# A Nanobody Against a PilZ Domain, Change by Change

The target is a PilZ domain-containing protein from the bacterium *Novosphingopyxis*; PilZ domains are best known as receptors for the bacterial signal cyclic di-GMP. The sequence used here may be only one domain of the protein.

Target sequence: MEDRETRRAQSADSRFTRREEVRIAAEIREAGGGKTKIDVLDLSVTGFRMHSLAFINPESRVYLTMPGMAPLAAQVAWTKGDYYGCHFDNPLYPAVFDHIVSRFPSLGED

The site lies mostly on β-strands, with R23, I24, A25, D39, L41, R49, H51, W78, K80 and Y83, and is bordered by loop residues R19, E21, L53, G81, L107 and E109. It is a mixed surface. L41, L53, L107, W78 and Y83 offer greasy or aromatic contact, R19, R23, R49 and K80 carry positive charge, and E21, D39 and E109 carry negative charge.

The binder is a nanobody, a single antibody domain that grips with three loops, CDR1 to CDR3. Its residues are numbered straight along the chain, not by an antibody scheme.

Starting design: QVQLVESGGGLVQPGGSLRLSCAASGFTISRYSMGWYRQAPGKQRELVARFLIGLSAYYADSVKGRFTISGDNAKNTVYLQMNSLKPEDTAVYYCNADRLVGFNGPELEEYWGQGTQVTVSS

Predicted structure:
């Protein structure tokens, strides 16, 4: 339900619905906690999906730090197995999003 | 047809080593989170090691420093190198692969192997 509603809102404006596969070794810090190494697997201007080998409390506010970038505040929106869907507190500027995707391309299409 | 086939199990003395293999077909292992689980008789299945190939691996505390997960993309095969084996490592070891699929209501695409027996006994 939540994921469908998020996608529908993003589809209403194509600038905010574009989601790109990436492969970014990054860090997550839970509020009041330590840092965890994670992998960002896709990205949009409003959020990201990550794989975390350690448990991240799904009620936590988190701070994503990608290589060479300042921490970005986000909240965990859902979890499935070791995968987490997160929503940025403040959407990425489109130019920042394009820069990230160009710097960290995926392995290509399936 | 997706398939995971474990091999390399057997009987080994305490302090010995084994290398488990998980040959995957029907998908490319670099696209999945790959892992090893084990289940001893009368116990719950537990995660042993897991990784996305080329990125950091996770290990259960009980095996850290003794076990190493690795992958060979060319052979589409994941390995578990098990050193300094102990009787408490005795279990059936299972290969697992998963990834997240779908935009509307994300779902877990998951596959299991049949398992390979590891027995550590003097």
């Amino acid at each position: 339900m939540e994921d469908r509603e998020t996608r529908r809102a993003q589809s209403a404006d194509s600038r905010f619905t574009r989601r790109e596969e990436v492969r970014i070794a990054a860090e997550i810090r839970e509020a009041g906690g330590g840092k965890t190494k994670i992998d960002v697997l896709d990205l949009s201007v409003t959020g990201f999906r990550m794989h975390s080998l350690a448990f991240i409390n799904p009620e936590s506010r988190v701070y994503l730090t990608m290589p060479g970038m300042a921490p970005l505040a986000a909240q965990v929106a859902w979890t499935k197995g070791d995968y987490y869907g997160c929503h940025f507190d403040n959407p990425l500027y489109p130019a920042v999003f394009d820069h990230i995707v160009s710097r960290f391309p995926s392995l290509g299409e399936d | 047809q997706v398939q995971l086939v474990e091999s390399g199990g057997g009987l080994v003395q305490p302090g010995g080593s084994l290398r488990l293999s998980c040959a995957a077909s029907g998908f490319t292992i670099s696209r999945y989170s790959m892992g090893w689980y084990r289940q001893a008789p009368g116990k719950q299945r537990e995660l042993v090691a897991r990784f996305l190939i080329g990125l950091s691996a996770y290990y259960a505390d009980s095996v850290k420093g003794r076990f190493t997960i690795s992958g060979d993309n060319a052979k589409n095969t994941v390995y578990l190198q098990m050193n300094s084996l102990k009787p408490e490592d005795t279990a059936v070891y299972y290969c697992n692969a998963d990834r997240l699929v779908g935009f509307n209501g994300p779902e877990l695409e998951e596959y299991w192997g049949q398992g390979t027996q590891v027995t550590v006994s003097s």

In the starting model, CDR2 laid L52 and L55 over the target's D39, with L52 also on H51 and L55 also on R23. In CDR3, L100 sat among W78, K80 and Y83, while D98 hydrogen-bonded to Y83. Every structure here, and every gain, loss or tie, is a computational estimate, not a laboratory measurement.

Each candidate was built on the current lead, the best design up to that moment, and compared with it.

## P to A at position 106

This candidate carried a single change in CDR3, P to A at position 106. It was predicted to bind more weakly than the starting design, which stayed the current lead. P106 had packed against the target's W78. A106 lost that contact and made a backbone hydrogen bond to K80 instead, while F103 nearby let go of R19. A likely reason is that alanine is simply too small to cover the tryptophan as proline did.

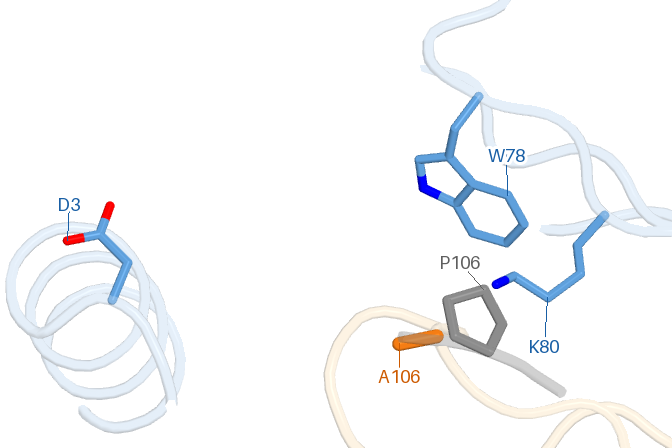
Close-up of P to A at position 106, with target residues D3, W78 and K80; the old side chain is gray, the new one orange and the target blue. Throughout, dashed lines are the polar contacts of just the one model drawn; the description keeps to bonds found in a majority of the models.

## D to T at position 98, N to D at position 104

Two CDR3 changes came together here: D to T at position 98 and N to D at position 104. The pair scored above the starting design and became the current lead. T98 kept both hydrogen bonds that D98 had made to the target's Y83, one from the backbone and one from the side chain. Position 104 had no steady contact before or after. The contacts therefore don't explain the gain, and it can't be assigned to either change.

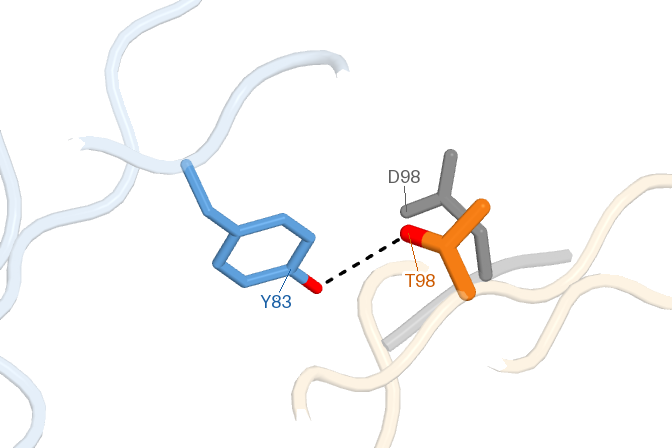
Close-up of D to T at position 98, with target residue Y83.

## S to A at 30, Y to T at 58, T to Q at 98, L to K at 100

This candidate touched all three loops: S to A at position 30 in CDR1, Y to T at position 58 in CDR2, and T to Q at position 98 with L to K at position 100 in CDR3. By the model it was far less likely to bind, and the current lead stood. In that lead, S30 made a backbone hydrogen bond to R23, Y58 packed on L53, T98 bonded to Y83, and L100 packed on W78, K80 and Y83. The new complex could not be placed reliably, so its contacts can't be read. One plausible contributor is K100, which would bring positive charge toward K80, but four changes moved at once.

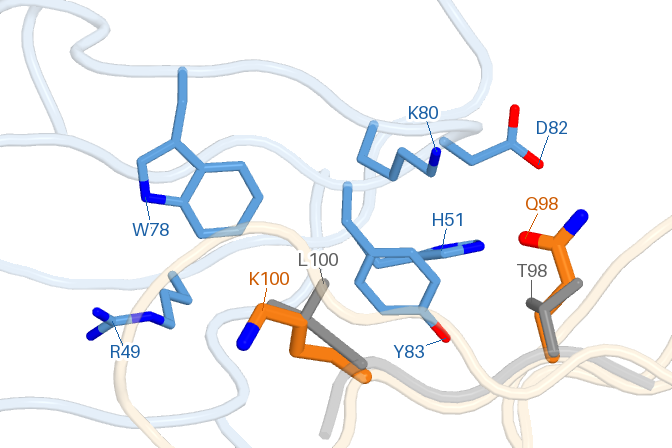
Close-up of T to Q at position 98 and L to K at position 100, with target residues R49, H51, W78, K80, D82 and Y83.

## I to W at 53, L to V at 100, G to P at 105

Next came I to W at position 53 in CDR2, with L to V at position 100 and G to P at position 105 in CDR3. Together they were expected to enhance affinity, and the candidate became the current lead. W53 gave up I53's backbone hydrogen bond to R23 for light contact with R23 and L107. The smaller V100 stayed on W78 and Y83 but left K80, and P105 touched nothing steadily. T98 now also packed on Y83, while S30 and P106 lost backbone hydrogen bonds. On paper that is a mixed trade, and it doesn't show which change helped.

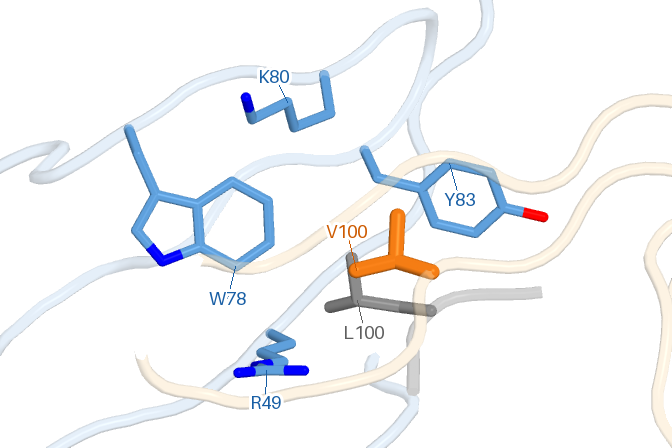
Close-up of L to V at position 100, with target residues R49, W78, K80 and Y83.

## T to D at position 98

This single change put the starting residue back, T to D at position 98. It scored about level with the current lead, which was kept. D98 held Y83 just as T98 had, through a backbone hydrogen bond, a side-chain hydrogen bond and packing. The one listed loss was elsewhere, where S33 dropped its hydrogen bond to H51. Both side chains are short and able to hydrogen-bond, which probably explains why they were interchangeable here.

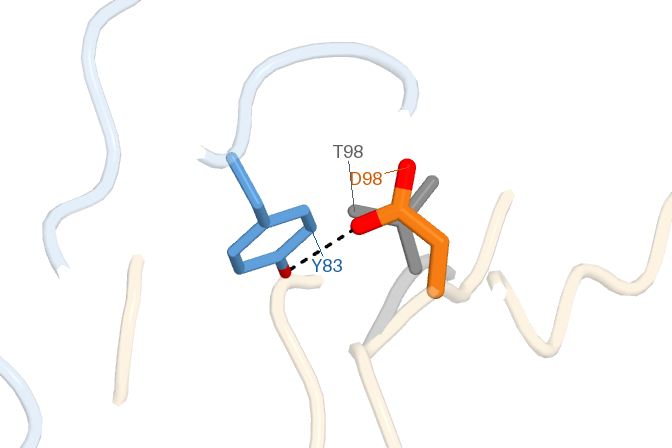
Close-up of T to D at position 98, with target residue Y83.

## W to P at position 53, T to S at position 98

Here W to P at position 53 in CDR2 was paired with T to S at position 98 in CDR3. The pair was predicted to bind much more weakly, so the current lead stayed. P53 regained a backbone hydrogen bond to R23 but lost the tryptophan's light touch on L107. S98 kept only its backbone bond to Y83, without the side-chain bond or the packing. Serine lacks threonine's methyl group, which may account for the lost packing, though the two changes can't be separated.

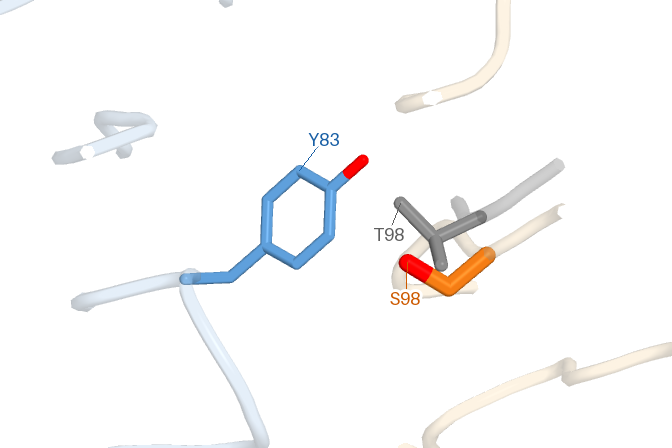
Close-up of T to S at position 98, with target residue Y83.

## L to R at 52, W to P at 53, L to F at 55, V to L at 100

Three changes fell in CDR2, L to R at position 52, W to P at position 53 and L to F at position 55, and one in CDR3, V to L at position 100. The set was expected to hurt badly, and the current lead was unchanged. Yet many contacts grew. R52 formed a salt bridge with D39, F55 spread onto I24 and A25, and L100 reached R49 and K80. Against that, R52 also sat close to the like-charged R23, a possible cost, and T98 no longer packed on Y83. More contacts did not mean a better prediction.

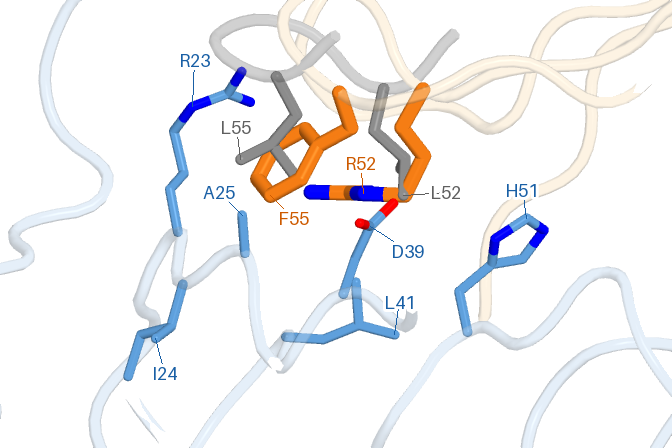
Close-up of L to R at position 52 and L to F at position 55, with target residues R23, I24, A25, D39, L41 and H51.

## L to K at 55, T to E at 98, F to V at 103

This candidate combined L to K at position 55 in CDR2 with T to E at position 98 and F to V at position 103 in CDR3. It scored far below the current lead, which was retained. In the lead, L55 packed on R23 and D39, T98 held Y83, and F103 packed on R19 and R49. No trustworthy placement came out for the new version. K55 would bring positive charge near R23, a possible penalty, but the blame can't be divided among the three.

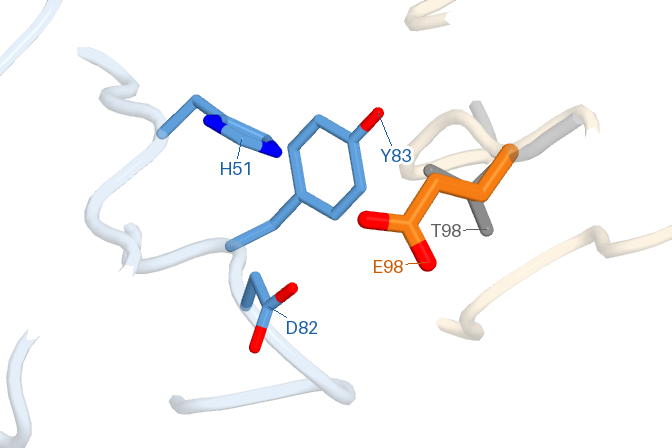
Close-up of T to E at position 98, laid onto the earlier design's pose, with target residues H51, D82 and Y83.

## L to I at position 55

A single CDR2 change, L to I at position 55, was tested alone. The model judged it less likely to bind, and the current lead stayed. I55 packed on the same two target residues as L55, R23 and D39, and P106 even gained packing on K80. The contacts don't explain the drop. The two side chains are equally greasy but differ in shape, so fit is a possible, unproven, cause.

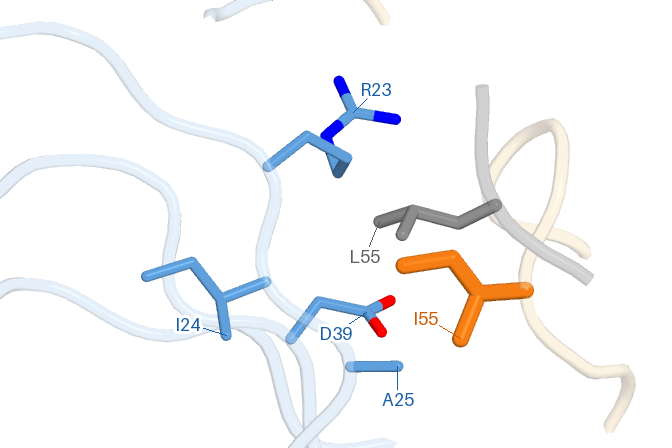
Close-up of L to I at position 55, with target residues R23, I24, A25 and D39.

## L to Q at 52, W to N at 53, L to F at 55, L to W at 108

CDR2 took L to Q at position 52, W to N at position 53 and L to F at position 55, while CDR3 took L to W at position 108. Affinity was expected to fall sharply, and the current lead held its place. L52 had packed on D39 and H51, L55 on R23 and D39, and L108 on Y83, with W53 lightly touching R23 and L107. The model gave no dependable picture of the replacements. Polar Q52 and N53 offer less greasy surface, which may have contributed.

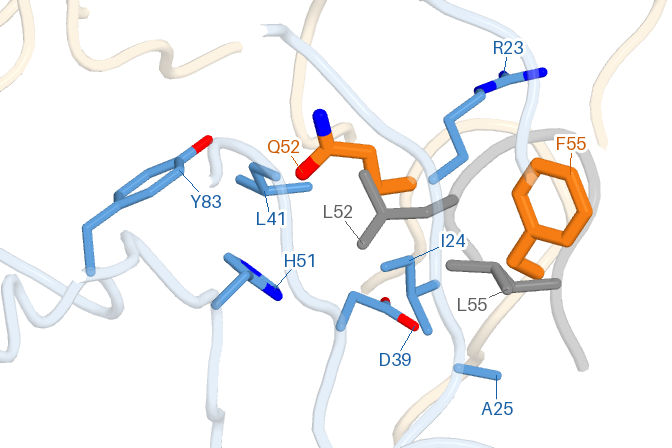
Close-up of L to Q at position 52 and L to F at position 55, with target residues R23, I24, A25, D39, L41, H51 and Y83.

## L to F at position 52, L to I at position 108

This candidate joined L to F at position 52 in CDR2 with L to I at position 108 in CDR3. It was predicted to bind far more weakly, leaving the current lead as it was. F52 packed on R23, L41 and H51 but left D39. I108 stayed on Y83 and added K80, while V100 lost W78. The bulk of phenylalanine may suit position 52 poorly, though the second change clouds that reading.

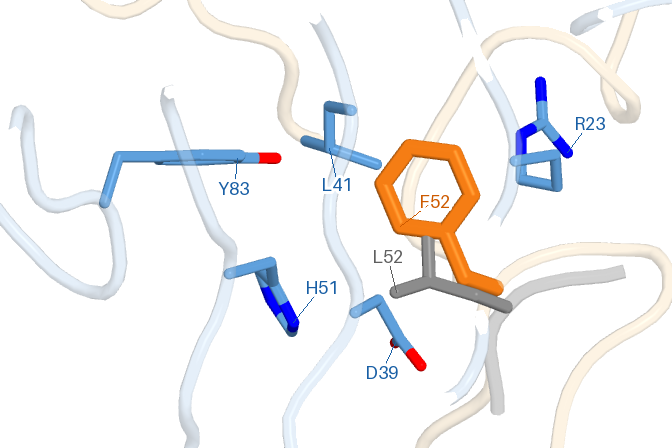
Close-up of L to F at position 52, with target residues R23, D39, L41, H51 and Y83.

## V to K at position 100

One CDR3 change stood alone here, V to K at position 100. It was expected to reduce affinity severely, and the current lead was kept. V100 had packed on W78 and Y83. The lysine version gave no reliable pose, but the chemistry is suggestive: a greasy side chain was replaced by a positive one in a neighborhood that already holds K80 and R49.

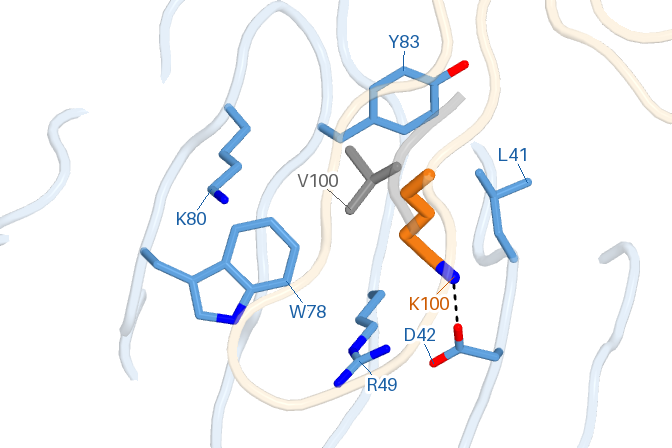
Close-up of V to K at position 100, with target residues L41, D42, R49, W78, K80 and Y83.

## S to G at 30, W to P at 53, Y to E at 58, P to G at 106

Four changes were spread over the loops: S to G at position 30 in CDR1, W to P at position 53 and Y to E at position 58 in CDR2, and P to G at position 106 in CDR3. The candidate scored far below the current lead, which stayed. G30 lost S30's faint contact with R23 and L107, and G106 only grazed W78 and K80. E58 still packed on L53 but sat near D39, whose matching negative charge may have counted against it. D104 gained a salt bridge with R19 and a hydrogen bond to H87, evidently not enough to compensate.

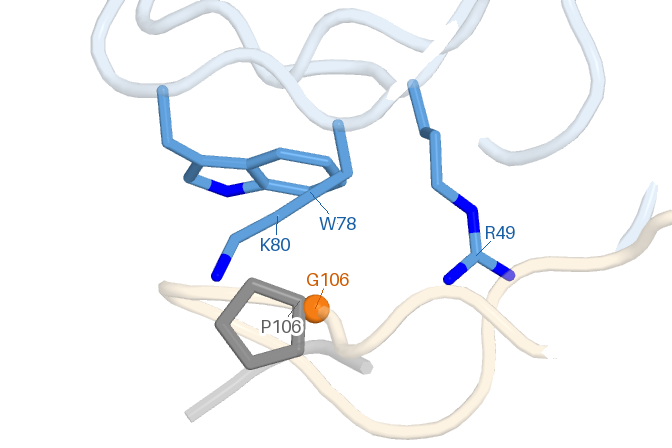
Close-up of P to G at position 106, with target residues R49, W78 and K80.

## F to E at position 103

This was a single CDR3 change, F to E at position 103. It was predicted to bind more tightly, and it became the current lead. F103 had packed on R19 and R49, whereas E103 only brushed R49. The larger shift was next door, where D104 formed salt bridges with both arginines and packed on W78, as V100 left W78. Negative charge facing two arginines is a sensible reason for the gain.

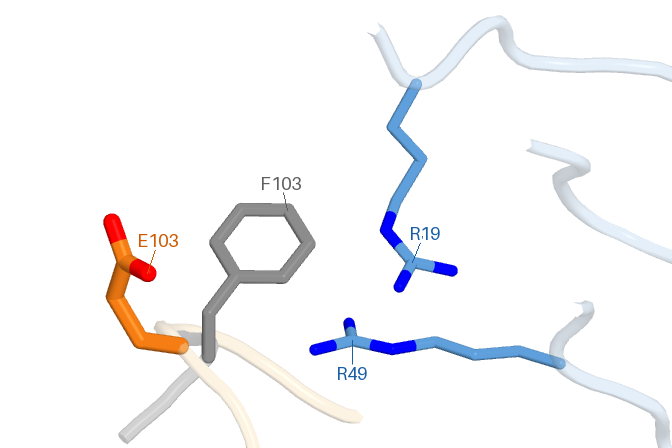
Close-up of F to E at position 103, with target residues R19 and R49.

## S to L at 30, R to K at 31, L to I at 52, E to L at 109

The changes were S to L at position 30 and R to K at position 31 in CDR1, L to I at position 52 in CDR2, and the binder's own E to L at position 109 in CDR3. Together they were expected to help, and the candidate became the current lead. L30 packed on L107 and made a backbone hydrogen bond to R23. K31 kept R31's salt bridge with E21 and added one with the target's E109. I52 exchanged D39 for R23 while holding L41 and H51, and L109 had no steady contact. Greasy contact at L107 and the added charge pairing plausibly helped, but no single change can claim the gain.

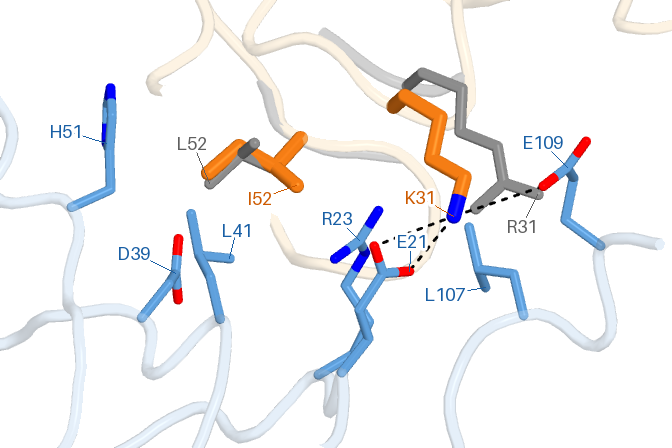
Close-up of R to K at position 31 and L to I at position 52, with target residues E21, R23, D39, L41, H51, L107 and E109.

## I to Y at position 52

A single CDR2 change followed, I to Y at position 52. It was predicted to bind more weakly, so the current lead stood. Y52 stayed on L41 and H51 and gained packing and a hydrogen bond at Y83, but it lost R23, and L108 lost K80. The larger, more polar tyrosine probably suits this spot less well than a compact greasy residue, even with its extra bond.

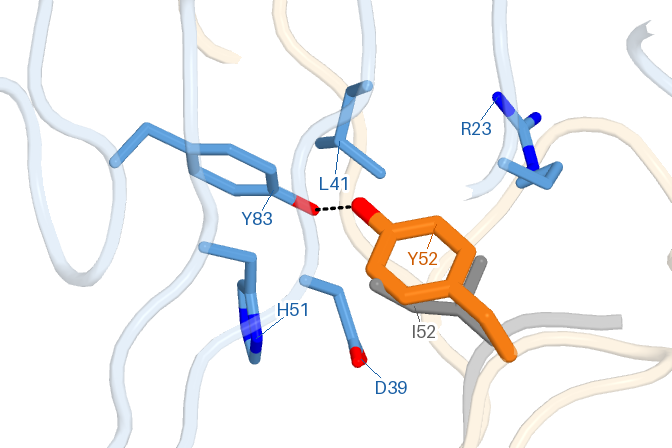
Close-up of I to Y at position 52, with target residues R23, D39, L41, H51 and Y83.

## Where the design ended

The best design overall was the one carrying L30, K31, I52 and L109 on top of the earlier accepted changes. The model ranked it far above the starting design and was confident in its interface.

Final design: QVQLVESGGGLVQPGGSLRLSCAASGFTILKYSMGWYRQAPGKQRELVARFIWGLSAYYADSVKGRFTISGDNAKNTVYLQMNSLKPEDTAVYYCNATRVVGEDPPELLEYWGQGTQVTVSS

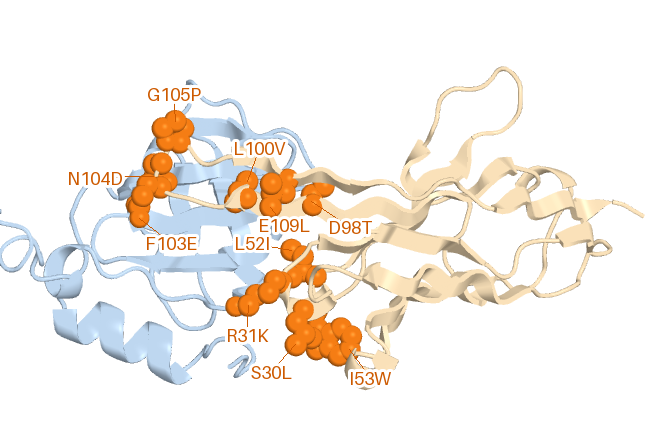
The whole final complex, with the target pale blue, the binder pale orange, and the side chains that differ from the start shown as orange spheres.

## What this target wants from a binder

The predictions favor a greasy center with charges matched around it. In CDR2, position 52 favors a compact aliphatic residue, leucine or isoleucine, over L41 and H51. Tyrosine was worse there on its own, and phenylalanine, arginine and glutamine appeared only in losing combinations. Position 55 favors leucine against R23 and D39, since even isoleucine cost something. Tryptophan at 53 and tyrosine at 58 look worth keeping, though their replacements were never tested alone.

In CDR3, position 100 favors a greasy residue near W78 and Y83, and lysine there is the clearest thing to avoid. Position 98 favors a short side chain that can hydrogen-bond to Y83; threonine and aspartate were about equal. Proline at 106 is favored over alanine for covering W78. Near R19 and R49, the predictions favor acidic residues at 103 and 104, with the evidence firmer for glutamate at 103, which was tested alone.

In CDR1, a greasy residue at 30 facing L107 and a positive one at 31 facing E21 and E109 look favorable, but that support comes from a combined candidate. The broader caution is to avoid placing like charges together, and not to judge a design by its number of contacts alone.